The binder, a nanobody, covered a surface of helix, loop and strand on a SWIM-type domain-containing protein from a marine sediment metagenome. Aromatic and aliphatic side chains lay there among charged ones, alongside exposed strand backbone.

The target sequence was: MISDDIELNANHTHWMMASYKHYVIADHDAENRITDQEKGERVKWCKENLDLRYYRNNPSWCCSSQVNKSGHCPHWVFYFMKVEDAAAFKLRWK

The starting nanobody was: QVQLVESGGGLVQAGGSLRLSCGASGTTYPINFMGWYRQASGKQRELVASIDYDGETKYADSVKGRFTISRDNAKNTVYLQMNSLKPEDTAVYYCKAGVPEDFELKEYWGQGTQVTVSS

Folding the sequences together gives this model.
């Protein structure tokens, strides 16, 4: 499940969004973060199903551990250059 | 192993200028972004400025118009030009790089360089 209720630290996520227009917070909510194994499953799916090209030395998608607005709780965030990749990810892991 | 080395810090009078440099080495992966953070004594580390590979920049409101970030992609080096310095700019300044290693963004920090602005 993917949740949009988690508020990430804007200074961290905003800088990532300069290269990636779309992102999905992979955690279920602030208290239900995905495990490392679950993150690995999502990375594997992305490698098998999404665009793997680099554009101006940036991969079309990537994942990162980002802290929330309070600065204390890391969350896995998947960043995408292409809206269709973000949408496919959301559908797969809803 | 990725290493980030800052330089250019020091003591300066209010109204003065400093230029920080941060060089990255030890990777063949593209660097997604580089930036500067600062931490004043007893406070949390905060973003000052960042720049991505394409040259797109972001600044903290407190430094807009006074600080300028730039990068040299051939050298994997980022610069922070700090003008019109104020005592509240006193902090340790850290360089940060993001490197998407195998589709996972890994973050690396420098050791920090002290900037002290006297009134």
């Amino acid at each position: 499940m993917i949740s949009d209720d988690i508020e990430l630290n804007a200074n961290h996520t905003h800088w990532m969004m300069a290269s990636y227009k779309h992102y999905v917070i992979a955690d279920h909510d602030a208290e239900n973060r995905i495990t490392d194994q679950e993150k690995g499953e999502r990375v594997k799916w992305c490698k098998e199903n999404l665009d793997l090209r680099y554009y101006r030395n940036n991969p079309s998608w990537c994942c990162s551990s980002q802290v929330n607005k309070s600065g204390h709780c890391p969350h896995w965030v998947f960043y995408f250059m292409k809206v269709e990749d973000a949408a496919a990810f959301k559908l797969r892991w809803k | 192993q990725v290493q980030l080395v800052e330089s250019g810090g020091g003591l300066v009078q209010a109204g003065g200028s400093l230029r920080l440099s941060c060089g990255a080495s030890g990777t063949t992966y593209p660097i997604n972004f580089m930036g500067w953070y600062r931490q004043a004594s007893g406070k949390q580390r905060e973003l000052v400025a960042s720049i991505d590979y394409d040259g797109e920049t972001k600044y903290a409101d407190s430094v807009k118009g006074r600080f300028t970030i730039s990068r040299d992609n051939a050298k994997n080096t980022v610069y922070l030009q700090m003008n019109s310095l104020k005592p509240e700019d006193t902090a340790v300044y850290y360089c940060k790089a993001g490197v998407p290693e195998d589709f996972e963004l890994k973050e690396y920090w420098g050791q920090g360089t002290q900037v002290t602005v006297s009134s």

All structures and outcomes here were computed, and no experiment supports them. Numbering runs sequentially along each chain, without an antibody scheme. Mutated residues belong to the binder, and the partners they touch belong to the target. The parent is the best design at the start of each round.

The first round changed Pro100 to Ile and Lys106 to Tyr, both in CDR3. The proline had rested on target Pro59, while the lysine had no steady partner. Introducing the pair raised predicted affinity, and both were carried forward. Ile100 reached Tyr20 and Cys62 as well as Pro59, whereas Tyr106 remained unengaged. Better filling of this nonpolar patch was the likely gain, though the mutations were not separated.

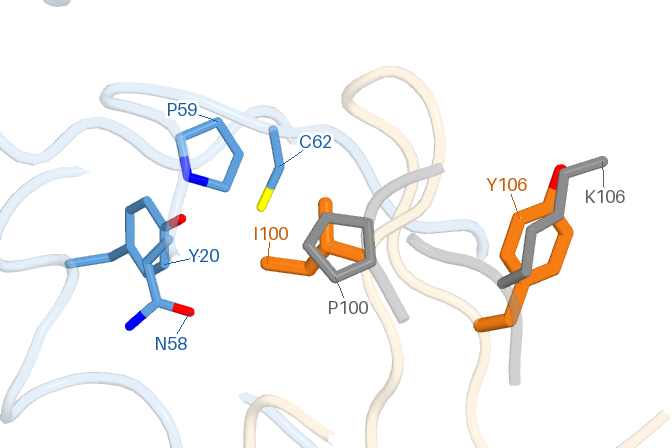
Pro100 to Ile and Lys106 to Tyr near target Tyr20, Asn58, Pro59 and Cys62, with old side chains gray, new ones orange and target residues blue. Dashes in these pictures mark polar contacts in a single prediction; the description keeps to bonds found in a majority of the models.

The second round changed Gly35 to Phe in CDR1 and Lys96 to Phe in CDR3. The glycine had grazed target Trp15, and the lysine had packed against it. The binder bearing both was predicted to underperform the parent. Phe35 met Asn11 and Trp15, but Phe96 found no partner, and binder Ser50 and Glu107 left Trp15. The added bulk probably disturbed the fit around that ring.

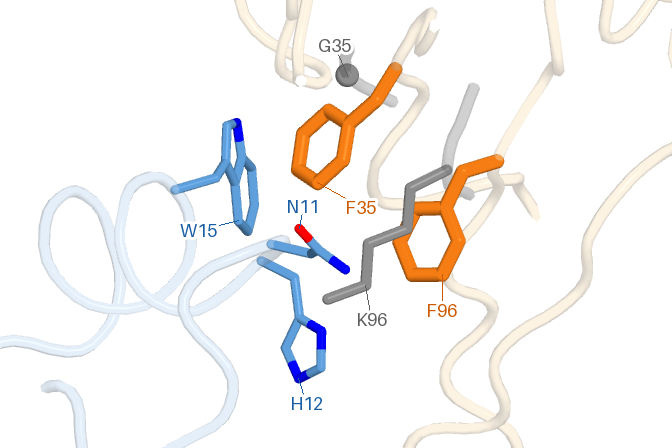
Lys96 to Phe and Gly35 to Phe near target Asn11, His12 and Trp15.

Next came Pro30 to Asp and Phe33 to Met in CDR1, with Ile100 to Val. Pro30 had been free, Phe33 had spanned Trp15, Met16, Ser19 and Tyr20, and Ile100 had filled its patch. Computed binding deteriorated. Asp30 reached Asn57, but Met33 kept only Trp15 and Val100 lost Tyr20, suggesting that the slimmer side chains covered too little.

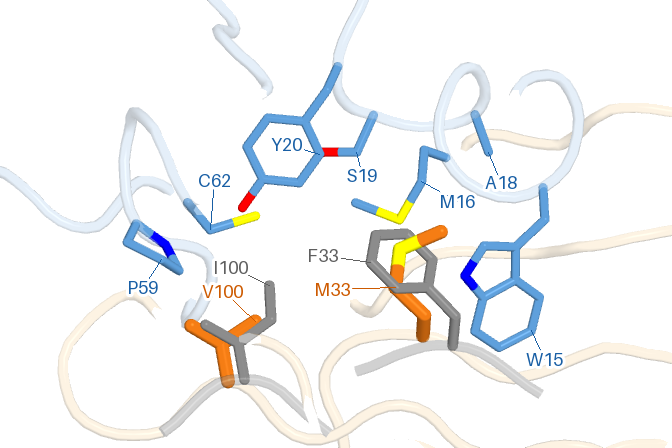
Phe33 to Met and Ile100 to Val near target Trp15, Tyr20, Pro59 and Cys62.

Round four changed Gly35 to Pro, beside Trp15, and Asp102 to Ser, where CDR3 had made a salt bridge with Lys47. The modelled binder then held the target more loosely. Pro35 packed on Trp15, although binder Ser50 lost that contact. Ser102 offered Lys47 only a neutral hydrogen bond, so lost charge pairing may have contributed.

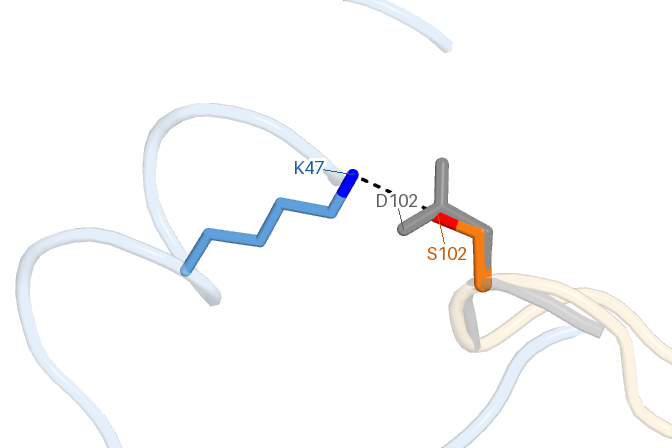
Asp102 to Ser beside target Lys47.

Round five combined Tyr53 to Val, at a CDR2 contact with Asn57, and Ile100 to Thr in the Tyr20 patch. The pair was likely detrimental to binding. Val53 only brushed Arg56 and Asn58, and the smaller, more polar Thr100 retained just Pro59. Both apparently surrendered useful packing.

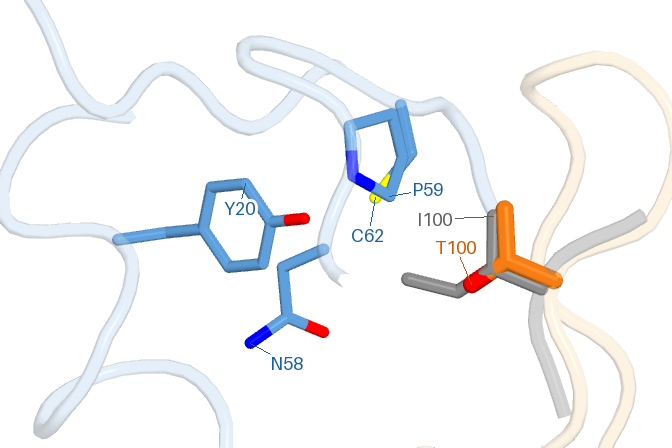
Ile100 to Thr near target Tyr20, Asn58, Pro59 and Cys62.

In round six, Asp102 to Thr accompanied Phe103 to Trp. The aspartate had paired with Lys47, and the phenylalanine had nestled among Lys47, Leu52, Pro59 and Trp61, its backbone hydrogen-bonded to Cys63. These mutations lowered predicted affinity. Trp103 preserved those contacts while Thr102 made none, pointing again to the salt bridge, though a cost from the larger ring remained possible.

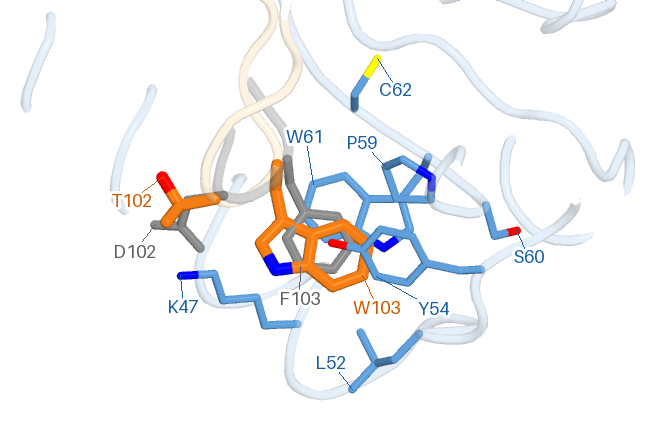
Phe103 to Trp and Asp102 to Thr near target Lys47, Leu52, Pro59 and Trp61.

Round seven tried Ser50 to Phe in CDR2 and Lys96 to Met, both against Trp15, with Glu104 to Leu in CDR3. The glutamate had formed a salt bridge with Lys39 and packed on Cys63 and Trp76. This binder performed like the parent in the predictions, and the parent stayed. Phe50 and Met96 kept Trp15, Phe50 added Ala18, and Leu104 made only glancing contacts. Either the Lys39 bridge mattered little or gains elsewhere offset its loss.

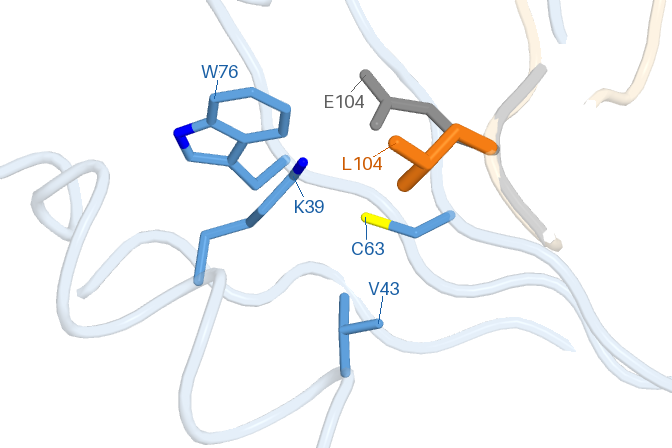
Glu104 to Leu near target Lys39, Val43, Cys63 and Trp76.

Round eight changed Lys96 to Tyr, against Trp15, and Phe103 to Asp, in the pocket by Leu52. Predicted binding deteriorated sharply. Tyr96 still touched Trp15, and Asp103 kept Trp61 and the backbone bond, but Lys47, Leu52 and Pro59 were abandoned. A short carboxylate, costly to strip of water, probably suited this largely nonpolar pocket poorly.

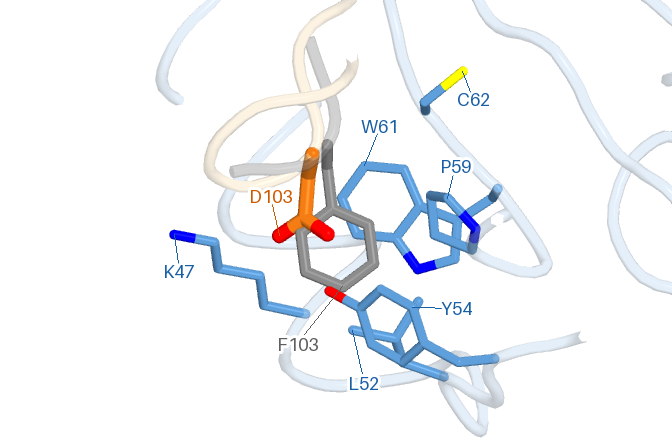
Phe103 to Asp near target Lys47, Leu52, Pro59 and Trp61.

The ninth round brought Pro30 to His, Ile100 to Tyr and Glu107 to Thr. Pro30 had been unengaged, Ile100 had packed on Tyr20, Pro59 and Cys62, and Glu107 in CDR3 had touched Trp15. The predicted hold was looser than the parent's. Neither His30 nor Thr107 found a partner. Tyr100 hydrogen-bonded to Tyr20 and Asn58 but did not pack on Tyr20, and the polar bonds apparently failed to repay the packing lost there and at Trp15.

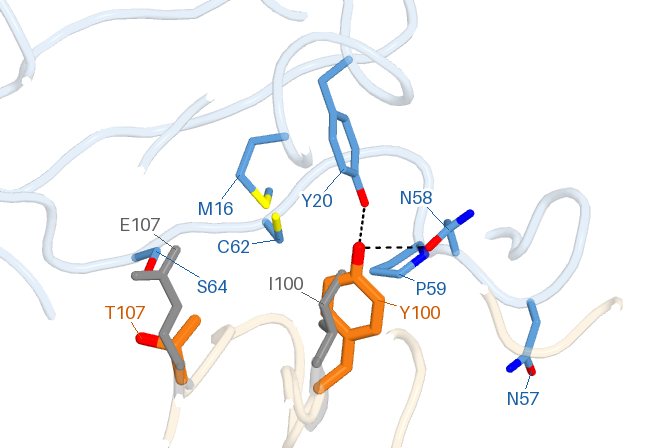
Ile100 to Tyr and Glu107 to Thr near target Tyr20, Asn58, Pro59 and Cys62.

Round ten paired Asp54 to Glu, at a CDR2 salt bridge with Arg56, with Ile100 to Phe in the nonpolar patch. The combination was likely neutral for binding and was not retained. Glu54 touched Arg56 without the bridge. Phe100 kept the isoleucine's partners and added Trp15 and Asn58, while binder Ser50 and Lys96 left Trp15. Gains and losses may have cancelled.

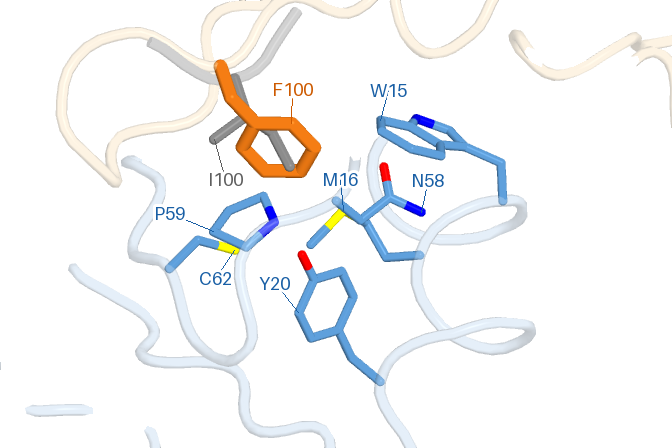
Ile100 to Phe near target Trp15, Tyr20, Asn58, Pro59 and Cys62.

Round eleven changed Phe33 to His, Ile100 to Trp and Leu105 to Thr. The first two had shared Tyr20, while Leu105 in CDR3 had packed on Met16 and Ser64 and paired its backbone with Cys63. Introducing them greatly lowered predicted affinity. No reliable binding arrangement emerged, so contacts could not explain the result, although altering several hydrophobic supports together was a plausible cause.

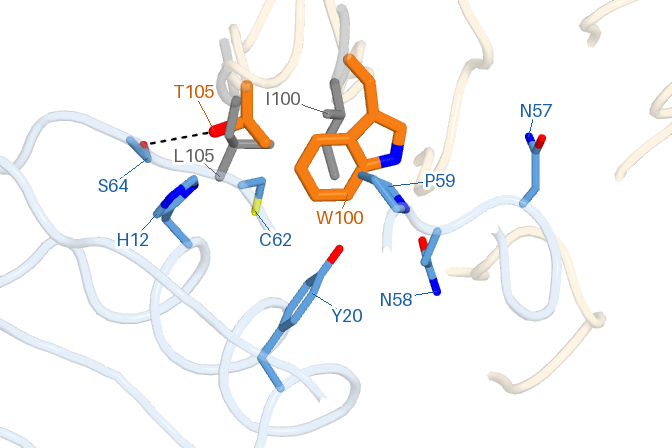
Ile100 to Trp and Leu105 to Thr near target Tyr20, Pro59, Cys62 and Ser64.

In round twelve came Lys58 to Ile, Val99 to Ile and Tyr106 to Lys. Only Lys58, in CDR2, had a steady partner, His14. The modelled binder matched the parent, which remained in place. Ile58 spread over His14, Trp15, Met17 and Ala18 without evident net benefit. Positions 99 and 106 stayed unengaged, suggesting that they contributed little.

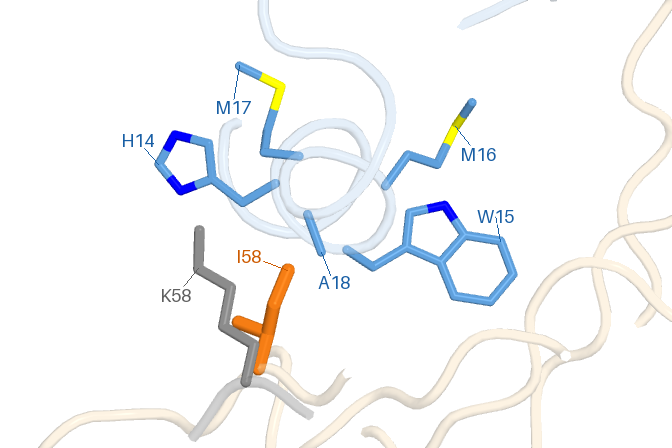
Lys58 to Ile near target His14, Trp15, Met17 and Ala18.

Round thirteen changed Lys96 to Leu and Ile100 to Asn, at the Trp15 and Tyr20 contacts respectively. Computed binding deteriorated. Leu96 lost Trp15, and Asn100 held only Pro59. Like threonine, the small polar residue seemed unable to fill the patch.

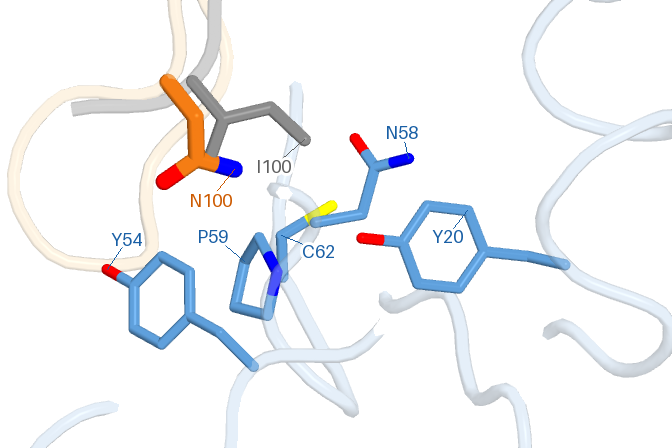
Ile100 to Asn near target Tyr20, Pro59 and Cys62.

Round fourteen tried Tyr53 to Phe, against Asn57, and Phe103 to Tyr, in the Leu52 pocket. The binder was predicted to hold about as tightly as the parent, and neither mutation was adopted. Phe53 kept Asn57. Tyr103 retained the pocket, touched target Tyr54 and hydrogen-bonded to the Leu52 backbone. The binder shifted, however, and its Phe33 and Lys96 left Trp15, perhaps offsetting those additions.

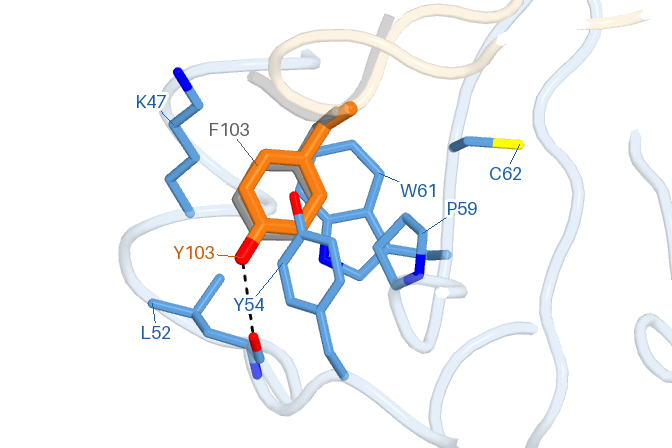
Phe103 to Tyr near target Lys47, Leu52, Tyr54, Pro59 and Trp61.

Round fifteen combined Tyr53 to Phe, Lys58 to Leu and Glu104 to Tyr. The old residues had touched Asn57, His14, and the group of Lys39, Cys63 and Trp76, respectively. The set was likely beneficial for binding and became the new parent. Phe53 stayed on Asn57, Leu58 moved onto Trp15, and Tyr104 packed on Cys63, Ser64 and Trp76. Binder Tyr37 also gained Trp15. Improved packing around the two tryptophans plausibly outweighed the lost Lys39 salt bridge, though no mutation could claim sole credit.

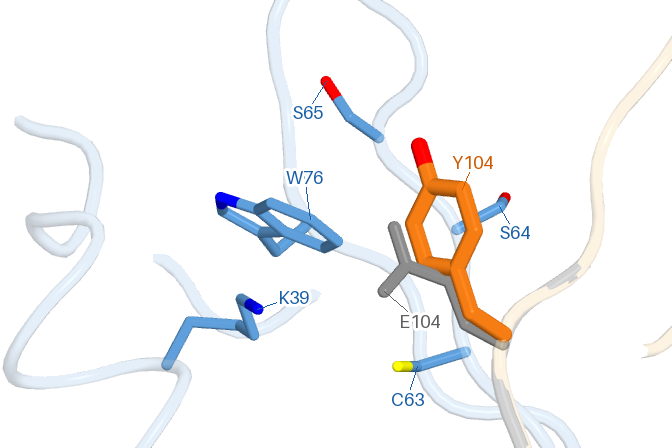
Glu104 to Tyr near target Lys39, Cys63, Ser64 and Trp76.

Round sixteen changed Phe53 to His, against Asn57, and Tyr104 to Trp, against Cys63, Ser64 and Trp76. Introducing them lowered predicted affinity. His53 added a hydrogen bond to Asn57 and Trp104 added Lys39, so their own contacts did not explain the decline. Elsewhere, binder Tyr37 lost its packing on Trp15, and Glu107 its hydrogen bond to that residue.

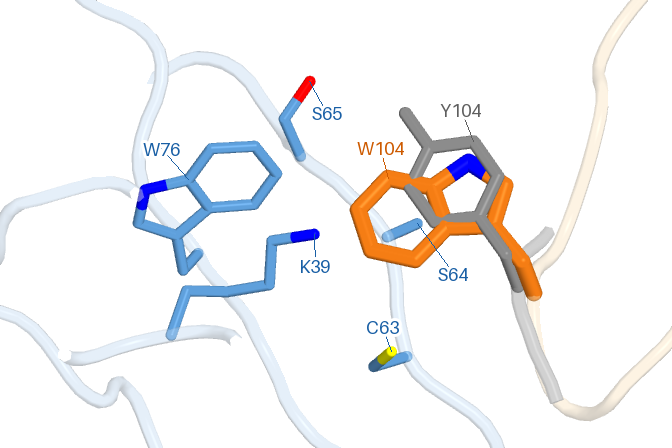
Tyr104 to Trp near target Lys39, Cys63, Ser64 and Trp76.

Round seventeen combined Asp54 to Gln, Gly98 to Trp and Tyr104 to Trp. Asp54 had engaged Arg56 and Asn57, Gly98 in CDR3 had skimmed Trp15, and Tyr104 had lain against Trp76. This binder was predicted to fall far short of the parent. Gln54 lost the Asn57 hydrogen bond, Trp104 traded Ser64 for Lys39, and Trp98 met Trp15 and Met16. The binder shifted, pulling its Phe33 off Met16, Ser19 and Tyr20, possibly because a large ring now stood where glycine had left room.

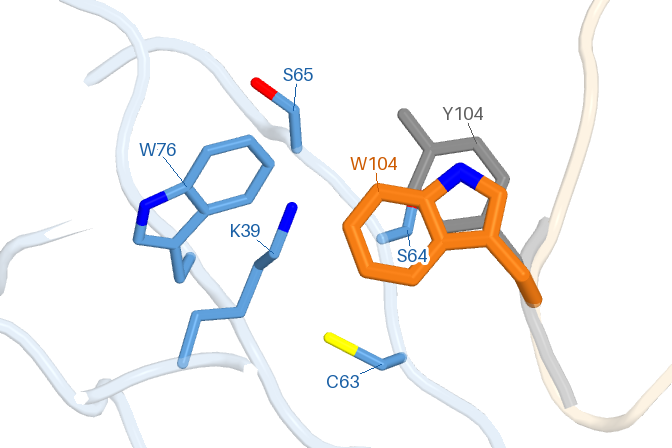
Tyr104 to Trp near target Lys39, Cys63, Ser65 and Trp76.

Round eighteen changed Pro30 to Arg and Glu56 to Ile. The proline had no steady contact, while the CDR2 glutamate had formed a salt bridge with target Arg56. Predicted binding improved, and both were carried forward. Arg30 packed on and hydrogen-bonded to Asn57, Ile56 just grazed Ala18, and binder Tyr104 exchanged Ser64 for Lys39 and Val43. Arginine's reach and hydrogen-bond donors may have supplied the gain, and this salt bridge appeared dispensable.

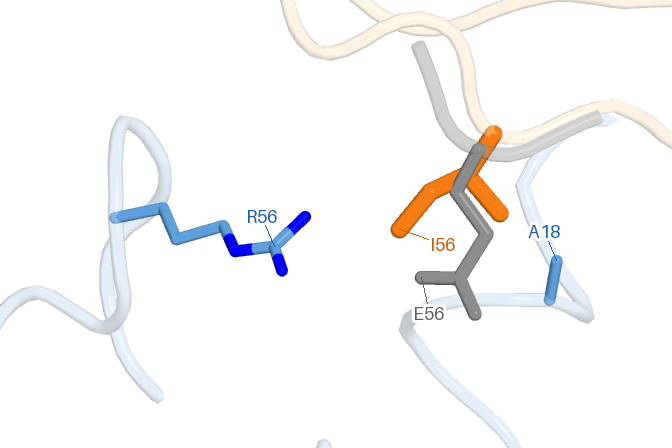
Glu56 to Ile near target Ala18 and Arg56.

Round nineteen changed Phe103 to Gln, in the Leu52 pocket, and Leu105 to Tyr, against Met16 and Ser64. The modelled binder held the target far more loosely. Both backbone pairings with Cys63 survived, and Tyr105 added Trp15. Gln103 hydrogen-bonded to target Tyr54 but lost Lys47, Leu52 and Pro59, and the binder shifted. As with aspartate, removing the ring from this pocket was the likely cost.

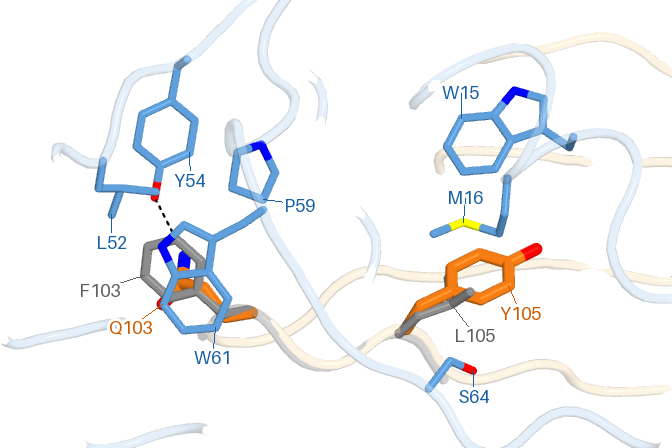
Phe103 to Gln and Leu105 to Tyr near target Trp15, Met16, Leu52, Tyr54, Pro59 and Trp61.

The best design overall came from round eighteen. It carried Arg30, Phe53, Ile56, Leu58, Ile100, Tyr104 and Tyr106, and was predicted to bind far better than the starting nanobody, through a confidently modelled interface.

Its sequence was: QVQLVESGGGLVQAGGSLRLSCGASGTTYRINFMGWYRQASGKQRELVASIDFDGITLYADSVKGRFTISRDNAKNTVYLQMNSLKPEDTAVYYCKAGVIEDFYLYEYWGQGTQVTVSS

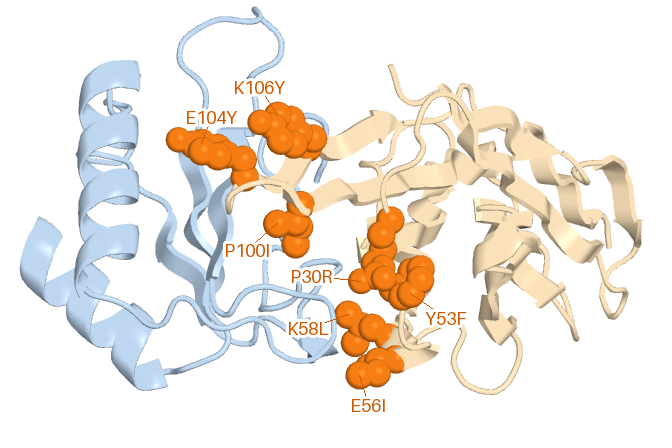
The whole final complex, with the target pale blue, the binder pale orange and side chains that differ from the start shown as orange spheres.

For this target, the predictions favored hydrophobic packing around a CDR3 whose backbone paired with target Cys63. Binder position 103 wanted a ring, Phe or Tyr, among Leu52, Pro59 and Trp61. Position 100 wanted enough nonpolar bulk to pack on Tyr20, Pro59 and Cys62, supplied by Ile or comparably by Phe. Binder Phe33 and Leu105 covered Met16, Tyr104 suited Trp76, and Leu58 helped surround Trp15. At the margins, the favored arrangement kept binder Asp102 against Lys47 and placed Arg30 and Asp54 against Asn57.

The predictions discouraged small or polar residues at binder position 100, Asp or Gln at 103, loss of the charge at 102, bulky replacements for Gly35 or Gly98, and Trp at 104. Because mutations always came in groups, these preferences remain inferences, but extra contacts seldom helped when existing packing was lost in exchange.